Mutating a minibinder against N5-carboxyaminoimidazole ribonucleotide mutase

The target was N5-carboxyaminoimidazole ribonucleotide mutase.

Target sequence: MPKVAVIMGSKNDWEYMREAVEILKQFGIDYEARVVSAHRTPEFMMQYAKEAEKRGIEVIIAGAGGAAHLPGMVASLTSLPVIGVPIPSKNLNGLDSLLSIVQMPYGVPVATVAIGGAKNAALLAIRILGIKYKELADKIKKFSEDMRNDVLSTRLEA

Starting binder sequence: SSFKELLAKLAELVEKHKGEMDPEDAEMVKKMIKLLAESGDSEPNRNFVKYLLRMMVHYDPEQKEVVEKMAQ

Backbone model:
Amino acid sequence: MPKVAVIMGSKNDWEYMREAVEILKQFGIDYEARVVSAHRTPEFMMQYAKEAEKRGIEVIIAGAGGAAHLPGMVASLTSLPVIGVPIPSKNLNGLDSLLSIVQMPYGVPVATVAIGGAKNAALLAIRILGIKYKELADKIKKFSEDMRNDVLSTRLEA
Amino acid sequence: SSFKELLAKLAELVEKHKGEMDPEDAEMVKKMIKLLAESGDSEPNRNFVKYLLRMMVHYDPEQKEVVEKMAQ
Repeated sequence: MPKVAVIMGSKNDWEYMREAVEILKQFGIDYEARVVSAHRTPEFMMQYAKEAEKRGIEVIIAGAGGAAHLPGMVASLTSLPVIGVPIPSKNLNGLDSLLSIVQMPYGVPVATVAIGGAKNAALLAIRILGIKYKELADKIKKFSEDMRNDVLSTRLEA
Repeated sequence: SSFKELLAKLAELVEKHKGEMDPEDAEMVKKMIKLLAESGDSEPNRNFVKYLLRMMVHYDPEQKEVVEKMAQ
């Protein structure tokens, strides 16, 4: 069973990041969700990133708001794919978060989704795992087909 | 550049620009420098120091070419 890490810089980010966990649970994917603060627990953050692969994690979803350092810092310390979720901030409604995550230097990639896009981060993680795990590839195809059929069956009344 | 030289450059840039940085960010990077020095030279640690150096180029754009040469 592949394992996905869902990490965030603050407990306040859980409101957004729990949506990723909900999608992972829907697909039956093993996961862990943790607050990993670069500012308050930098040693733990560094150790977490370095040890993730050995602990069986195959994809990391990292949410952060404001000057959102967590995804980039983790991505520099691991070879695992990192998906960044910009969290809305009170100052710029998440635009600062998005820019901090997406503008990564060469060699340290972070795959970044839309502001607040934790559900799509989870779906992307599942697509990545679907390259290796046929069952997950099949589940993602069914998910897409169900959405298509729901749209095609939509009725509008004037 | 060696790991020790990368760390020294990082410490130099943080000290030079701490007054322009968010105080929490400056303190965070200072703690990370200490942890990196204690942890020693490794590929993940070199990648992390290089990442931190590039983050500091934001505060000192004139250092961009120097930092990139050191990070090679």

Nothing was measured experimentally; all structures and binding effects were computed predictions.

The first candidate changed binder tyrosine 51 to tryptophan. From helix 3, the tyrosine lay against target Gly72, Met73, Ser76, Met104 and Pro105. The predicted affinity fell far below that of the starting sequence, which remained the working design. No reliable complex emerged, so a poor fit of the larger ring could only be suspected.

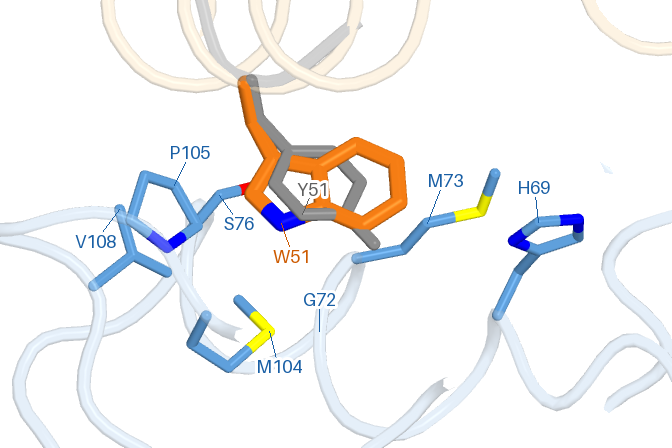
Binder tyrosine 51 (gray) to tryptophan (orange), with target residues including Met73 and Pro105 in blue. Each close-up shows one of several predicted models, with close polar atoms joined by dashes; the discussion ignores those that don't recur across predictions.

The next candidate changed asparagine 45 to serine and leucine 52 to proline in helix 3. Asn45 hydrogen-bonded to target Lys50, while Leu52 only grazed target Met73. Together, the mutations hurt predicted binding severely. The binder could not be placed with confidence. Proline may have disrupted the helix, or serine may have fallen short of the lysine.

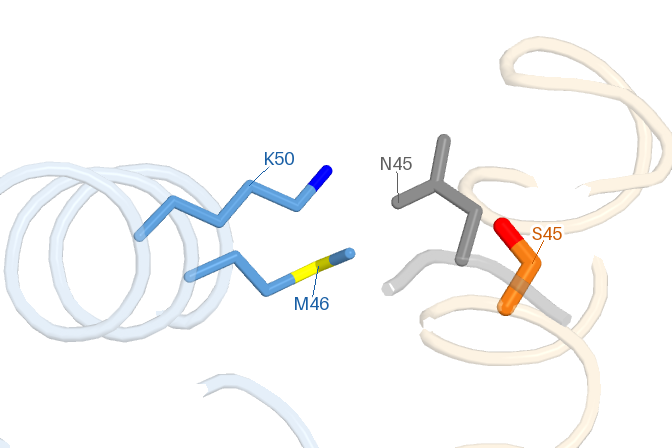
Asparagine 45 to serine, beside target Met46 and Lys50.

Changing tyrosine 51 to glutamine put a flexible amide where the ring had met target Met73 and Pro105. With this mutation, the binder was expected to bind far less avidly. Its placement was uncertain, but a polar group probably suited this largely nonpolar patch poorly.

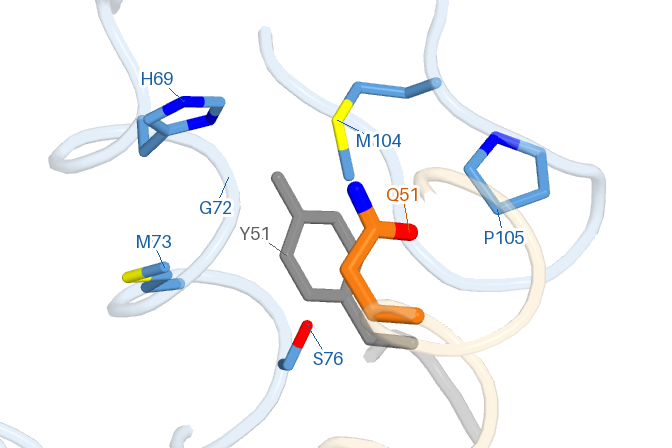
Tyrosine 51 to glutamine, near target Met73, Met104 and Pro105.

Methionine 32 to valine, in helix 2, was paired with asparagine 47 to threonine, in helix 3. Met32 rested on target Ala38, Pro42 and Met73, and Asn47 brushed target Ser76. With both in place, the binder was predicted to bind worse. No dependable structure resulted. Both new residues were beta-branched, a shape that helices tend to disfavor, but their effects could not be separated.

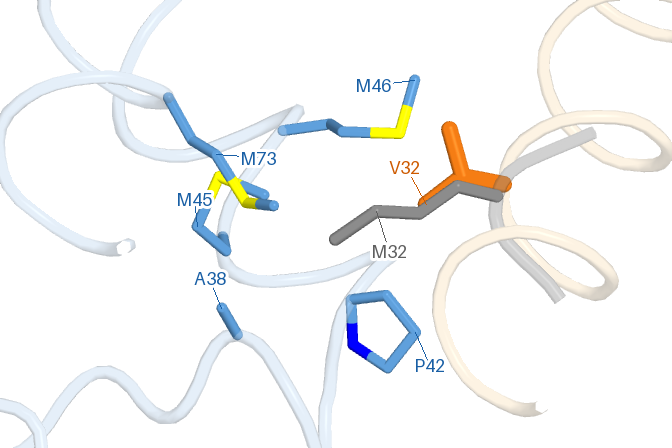
Methionine 32 to valine, near target Ala38, Pro42 and Met73.

Another candidate combined glutamate 24 to arginine with tyrosine 51 to valine. Glu24, in helix 2, scarcely reached target His39, whereas Tyr51 covered the patch around target Met73 and Pro105. The computed affinity roughly equaled that of the working design, which was retained. Arg24 stayed peripheral, Val51 touched target Gly72, Met104, Pro105 and Val108, and binder Phe48 gained contact with target Ser76. This repacking may have compensated for the missing ring.

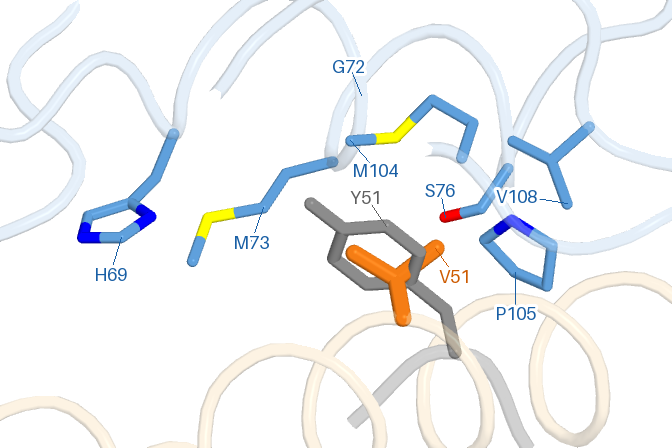
Tyrosine 51 to valine, near target Gly72, Met104, Pro105 and Val108.

Tyrosine 51 to methionine replaced the ring on the same target patch with a flexible, nonpolar chain. This greatly harmed predicted binding. The model gave no trustworthy arrangement, suggesting that hydrophobicity alone was insufficient here and that shape mattered.

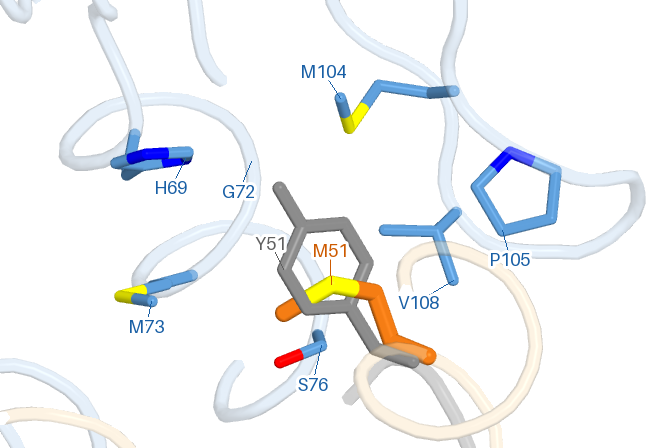
Tyrosine 51 to methionine, near target Gly72, Met73 and Met104.

Glutamate 24 to threonine was then combined with methionine 28 to asparagine in helix 2. Glu24 lay at the fringe of target His39, while Met28 nestled among target Ala38, His39, His69 and Met73. With this pair, the binder was expected to bind less avidly. The new contacts could not be established, although lost methionine packing was a possible cause.

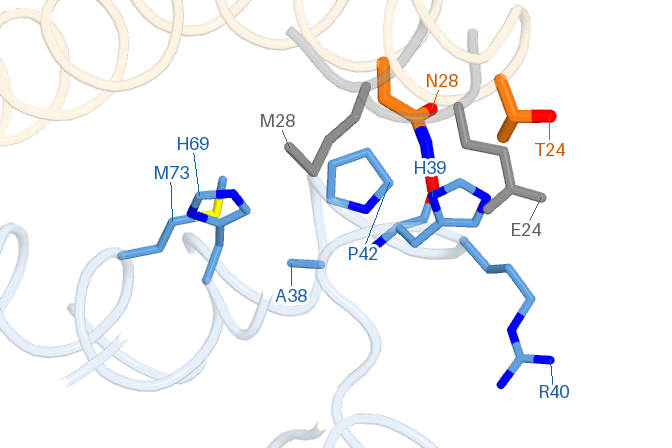
Methionine 28 to asparagine and glutamate 24 to threonine, near target His39, His69 and Met73.

Asparagine 45 to methionine removed the amide that hydrogen-bonded to target Lys50. With methionine in place, the binder was modelled as binding far worse. No convincing complex formed. As with the serine-containing candidate, the result was consistent with a need for that hydrogen bond.

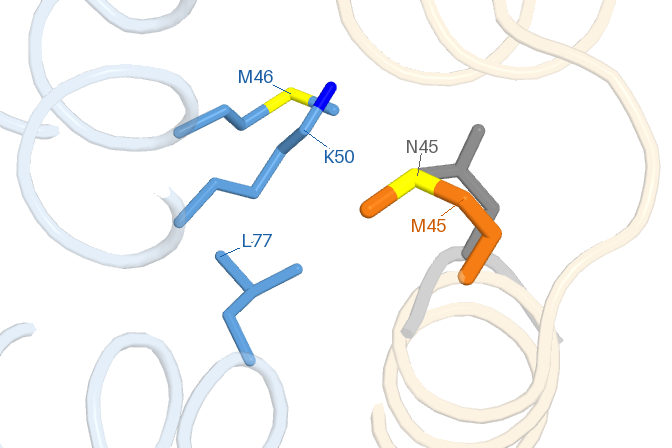
Asparagine 45 to methionine, near target Met46, Lys50 and Leu77.

Methionine 28 to asparagine was next made alone, shortening the side chain that touched target Ala38, His39, His69 and Met73. Its predicted affinity trailed that of the working design. Asn28 contacted only target His39, hydrogen-bonding to its backbone and side chain. Binder Glu24 also bonded to that histidine, while binder Lys31 lost contact with target Pro42. The added hydrogen bonds apparently did not repay the loss of broad packing.

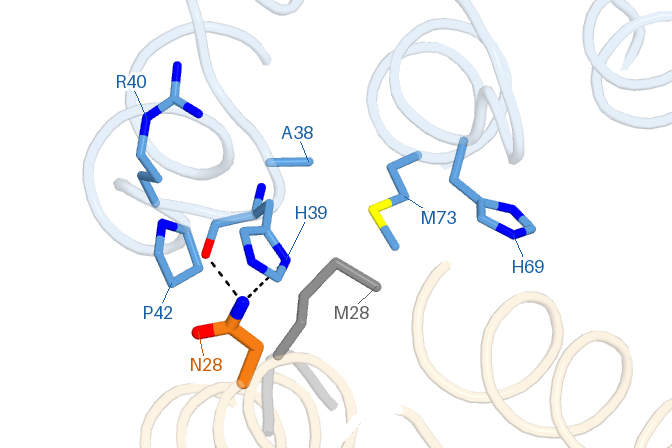
Methionine 28 to asparagine, near target Ala38, His39, His69 and Met73.

Methionine 28 to phenylalanine offered those same four target residues an aromatic ring. The change sharply weakened predicted binding. No reliable placement was found, perhaps because a rigid ring could not follow a surface that accommodated flexible methionine.

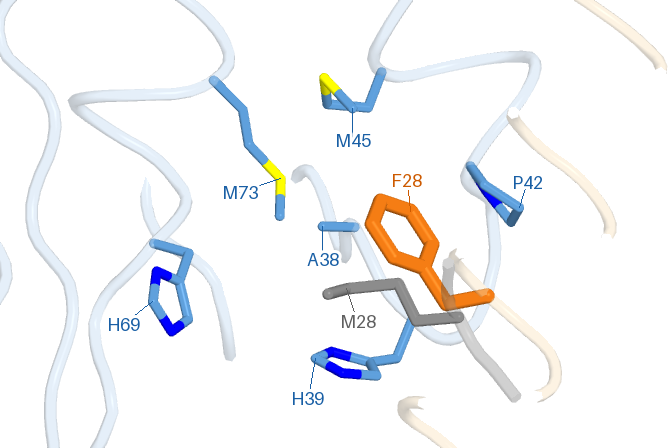
Methionine 28 to phenylalanine, near target His39, His69 and Met73.

Methionine 32 to alanine trimmed the side chain spanning target Ala38, Pro42 and Met73 to a methyl group. With it, the binder was expected to bind much less avidly. The bound structure was uncertain, but this result and the earlier one involving Val32 suggested that the position needed nonpolar reach.

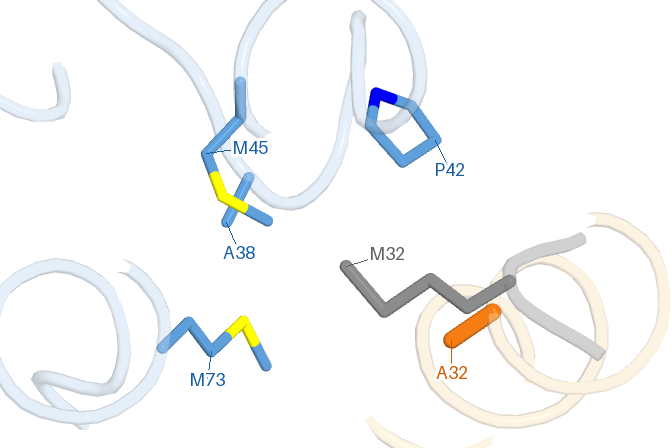
Methionine 32 to alanine, near target Ala38, Pro42, Met45 and Met73.

Lysine 31 to glutamate reversed the charge of a helix 2 residue that leaned on target Pro42. With glutamate in place, the binder was predicted to bind better, and this became the working design. Glu31 touched the same proline, so contacts did not explain the gain. A more favorable charge balance was one possibility.

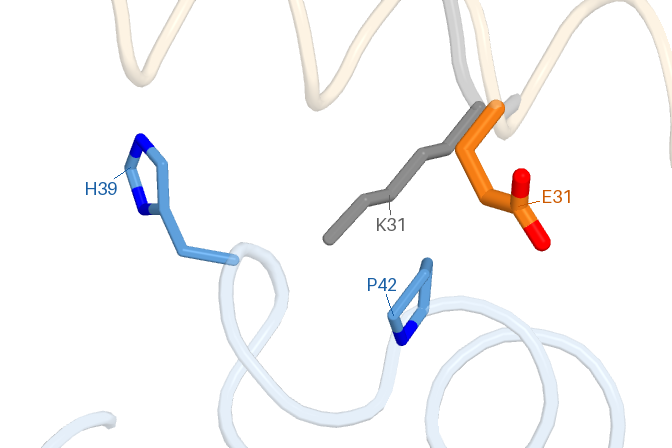
Lysine 31 to glutamate, beside target His39 and Pro42.

Arginine 54 to methionine, in helix 3, altered a residue lying against target Pro105. The predicted affinity exceeded that of the working design, and the mutation was carried forward with Glu31. Met54 kept the same contact. An uncharged side chain may have been easier to bury against the nonpolar proline ring.

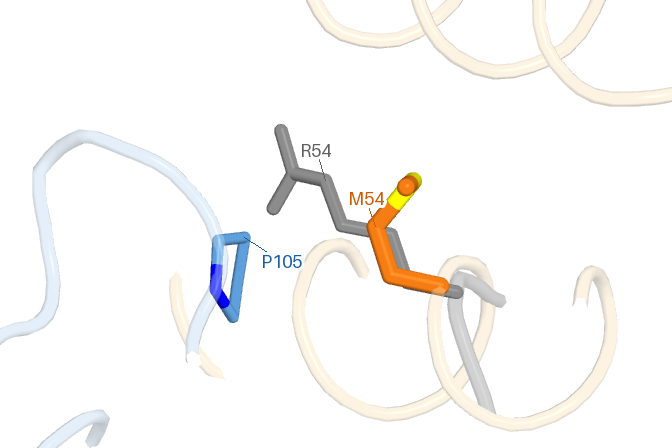
Arginine 54 to methionine, beside target Pro105.

Asparagine 47 to histidine enlarged a residue that now rested on target Ser76. This hurt predicted binding and was not kept. His47 still touched the serine, but binder Ser39 lost a hydrogen bond to target Lys50, hinting that the ring had shifted the binder.

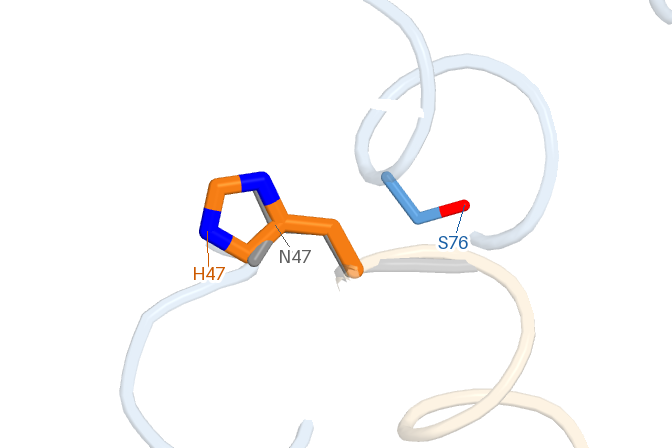
Asparagine 47 to histidine, beside target Ser76.

Methionine 28 to glutamate introduced a charge where the working design contacted target Ala38, His39 and Met73. With this mutation, the binder was expected to bind far less avidly. Glu28 hydrogen-bonded to target His39 but left the other two partners, and binder Glu31 lost contact with target Pro42. As with asparagine, a local polar interaction seemed a poor exchange for nonpolar coverage.

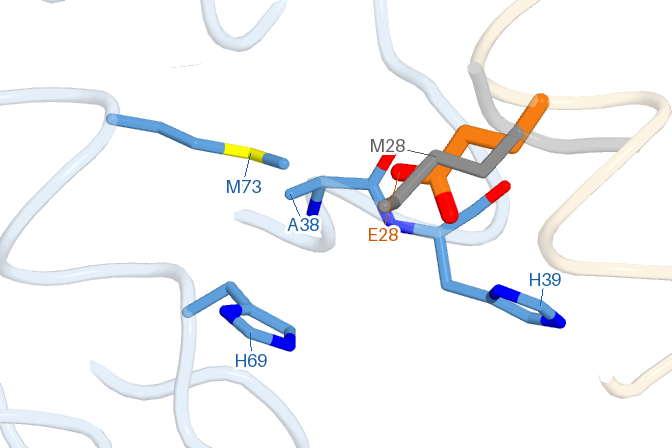
Methionine 28 to glutamate, near target Ala38, His39, His69 and Met73.

Phenylalanine 48 to leucine was paired with methionine 54 to histidine in helix 3. Phe48 sat against target Met45, Met46, Met73 and Leu77, and Met54 against target Pro105. With both in place, the binder was predicted to bind better, and it became the working design. Leu48 exchanged target Met45 for Ser76, while binder Met32 picked up target Met45. His54 retained the proline contact and hydrogen-bonded to the backbone of target Gln103, and binder Tyr51 gained a hydrogen bond to target His69. Repacking and new bonds could both have helped, but neither mutation was tested alone.

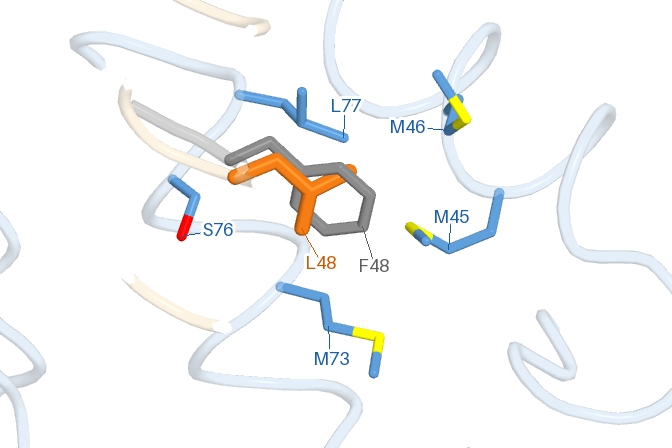
Phenylalanine 48 to leucine, near target Met45, Met46, Met73, Ser76 and Leu77.

Serine 39 to tyrosine, in helix 2, was combined with methionine 55 to asparagine, in helix 3. Ser39 hydrogen-bonded to target Lys50, and Met55 lay against target His69. The computed affinity trailed far behind that of the working design. Tyr39 instead hydrogen-bonded to target Glu43 and touched target Met46, which binder Met32 also reached. Asn55 hardly met the histidine, and binder Lys50 lost its bond to the backbone of target Tyr106. The losses presumably outweighed the gains, although neither mutation could be singled out.

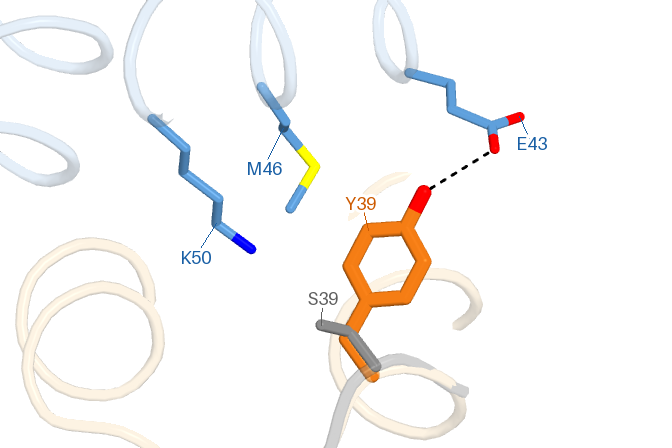
Serine 39 to tyrosine, near target Glu43, Met46 and Lys50.

The best design overall carried lysine 31 to glutamate, phenylalanine 48 to leucine and arginine 54 to histidine. It had a confidently modelled interface and was predicted to bind far better than the starting binder.

Final sequence: SSFKELLAKLAELVEKHKGEMDPEDAEMVKEMIKLLAESGDSEPNRNLVKYLLHMMVHYDPEQKEVVEKMAQ

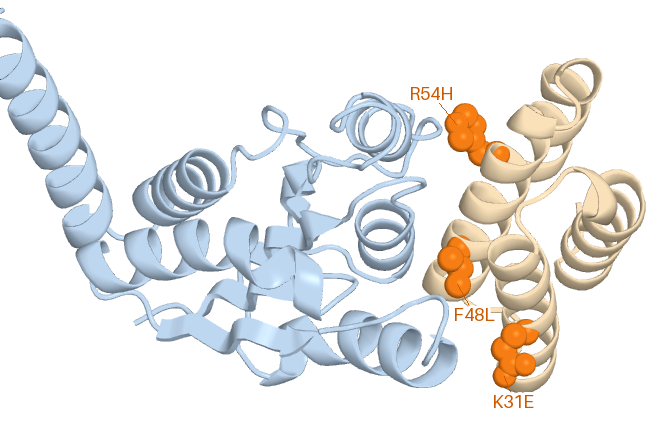
The final complex, with the target pale blue, the binder pale orange and the mutated side chains as orange spheres.

The predictions favored nonpolar coverage of target Pro42, Met46, Met73 and Leu77 by binder Met28, Met32, Leu35, Leu36 and Leu48, with long, flexible methionines at 28 and 32. Position 51 favored tyrosine over tryptophan, glutamine or methionine, although valine was tolerated alongside Arg24. Around this core, hydrogen bonds joined binder Asp25 to target His39 and His69, binder Ser39 and Asn45 to target Lys50, and binder Lys50 and His54 to the target backbone at Tyr106 and Gln103, respectively. Glutamate was preferred to lysine at 31, and arginine at 54 was better replaced by methionine, or by histidine together with Leu48. The predictions argued against polar or aromatic residues at 28, short side chains at 32, histidine at 47, and changes that sacrificed the hydrogen bonds to target Lys50.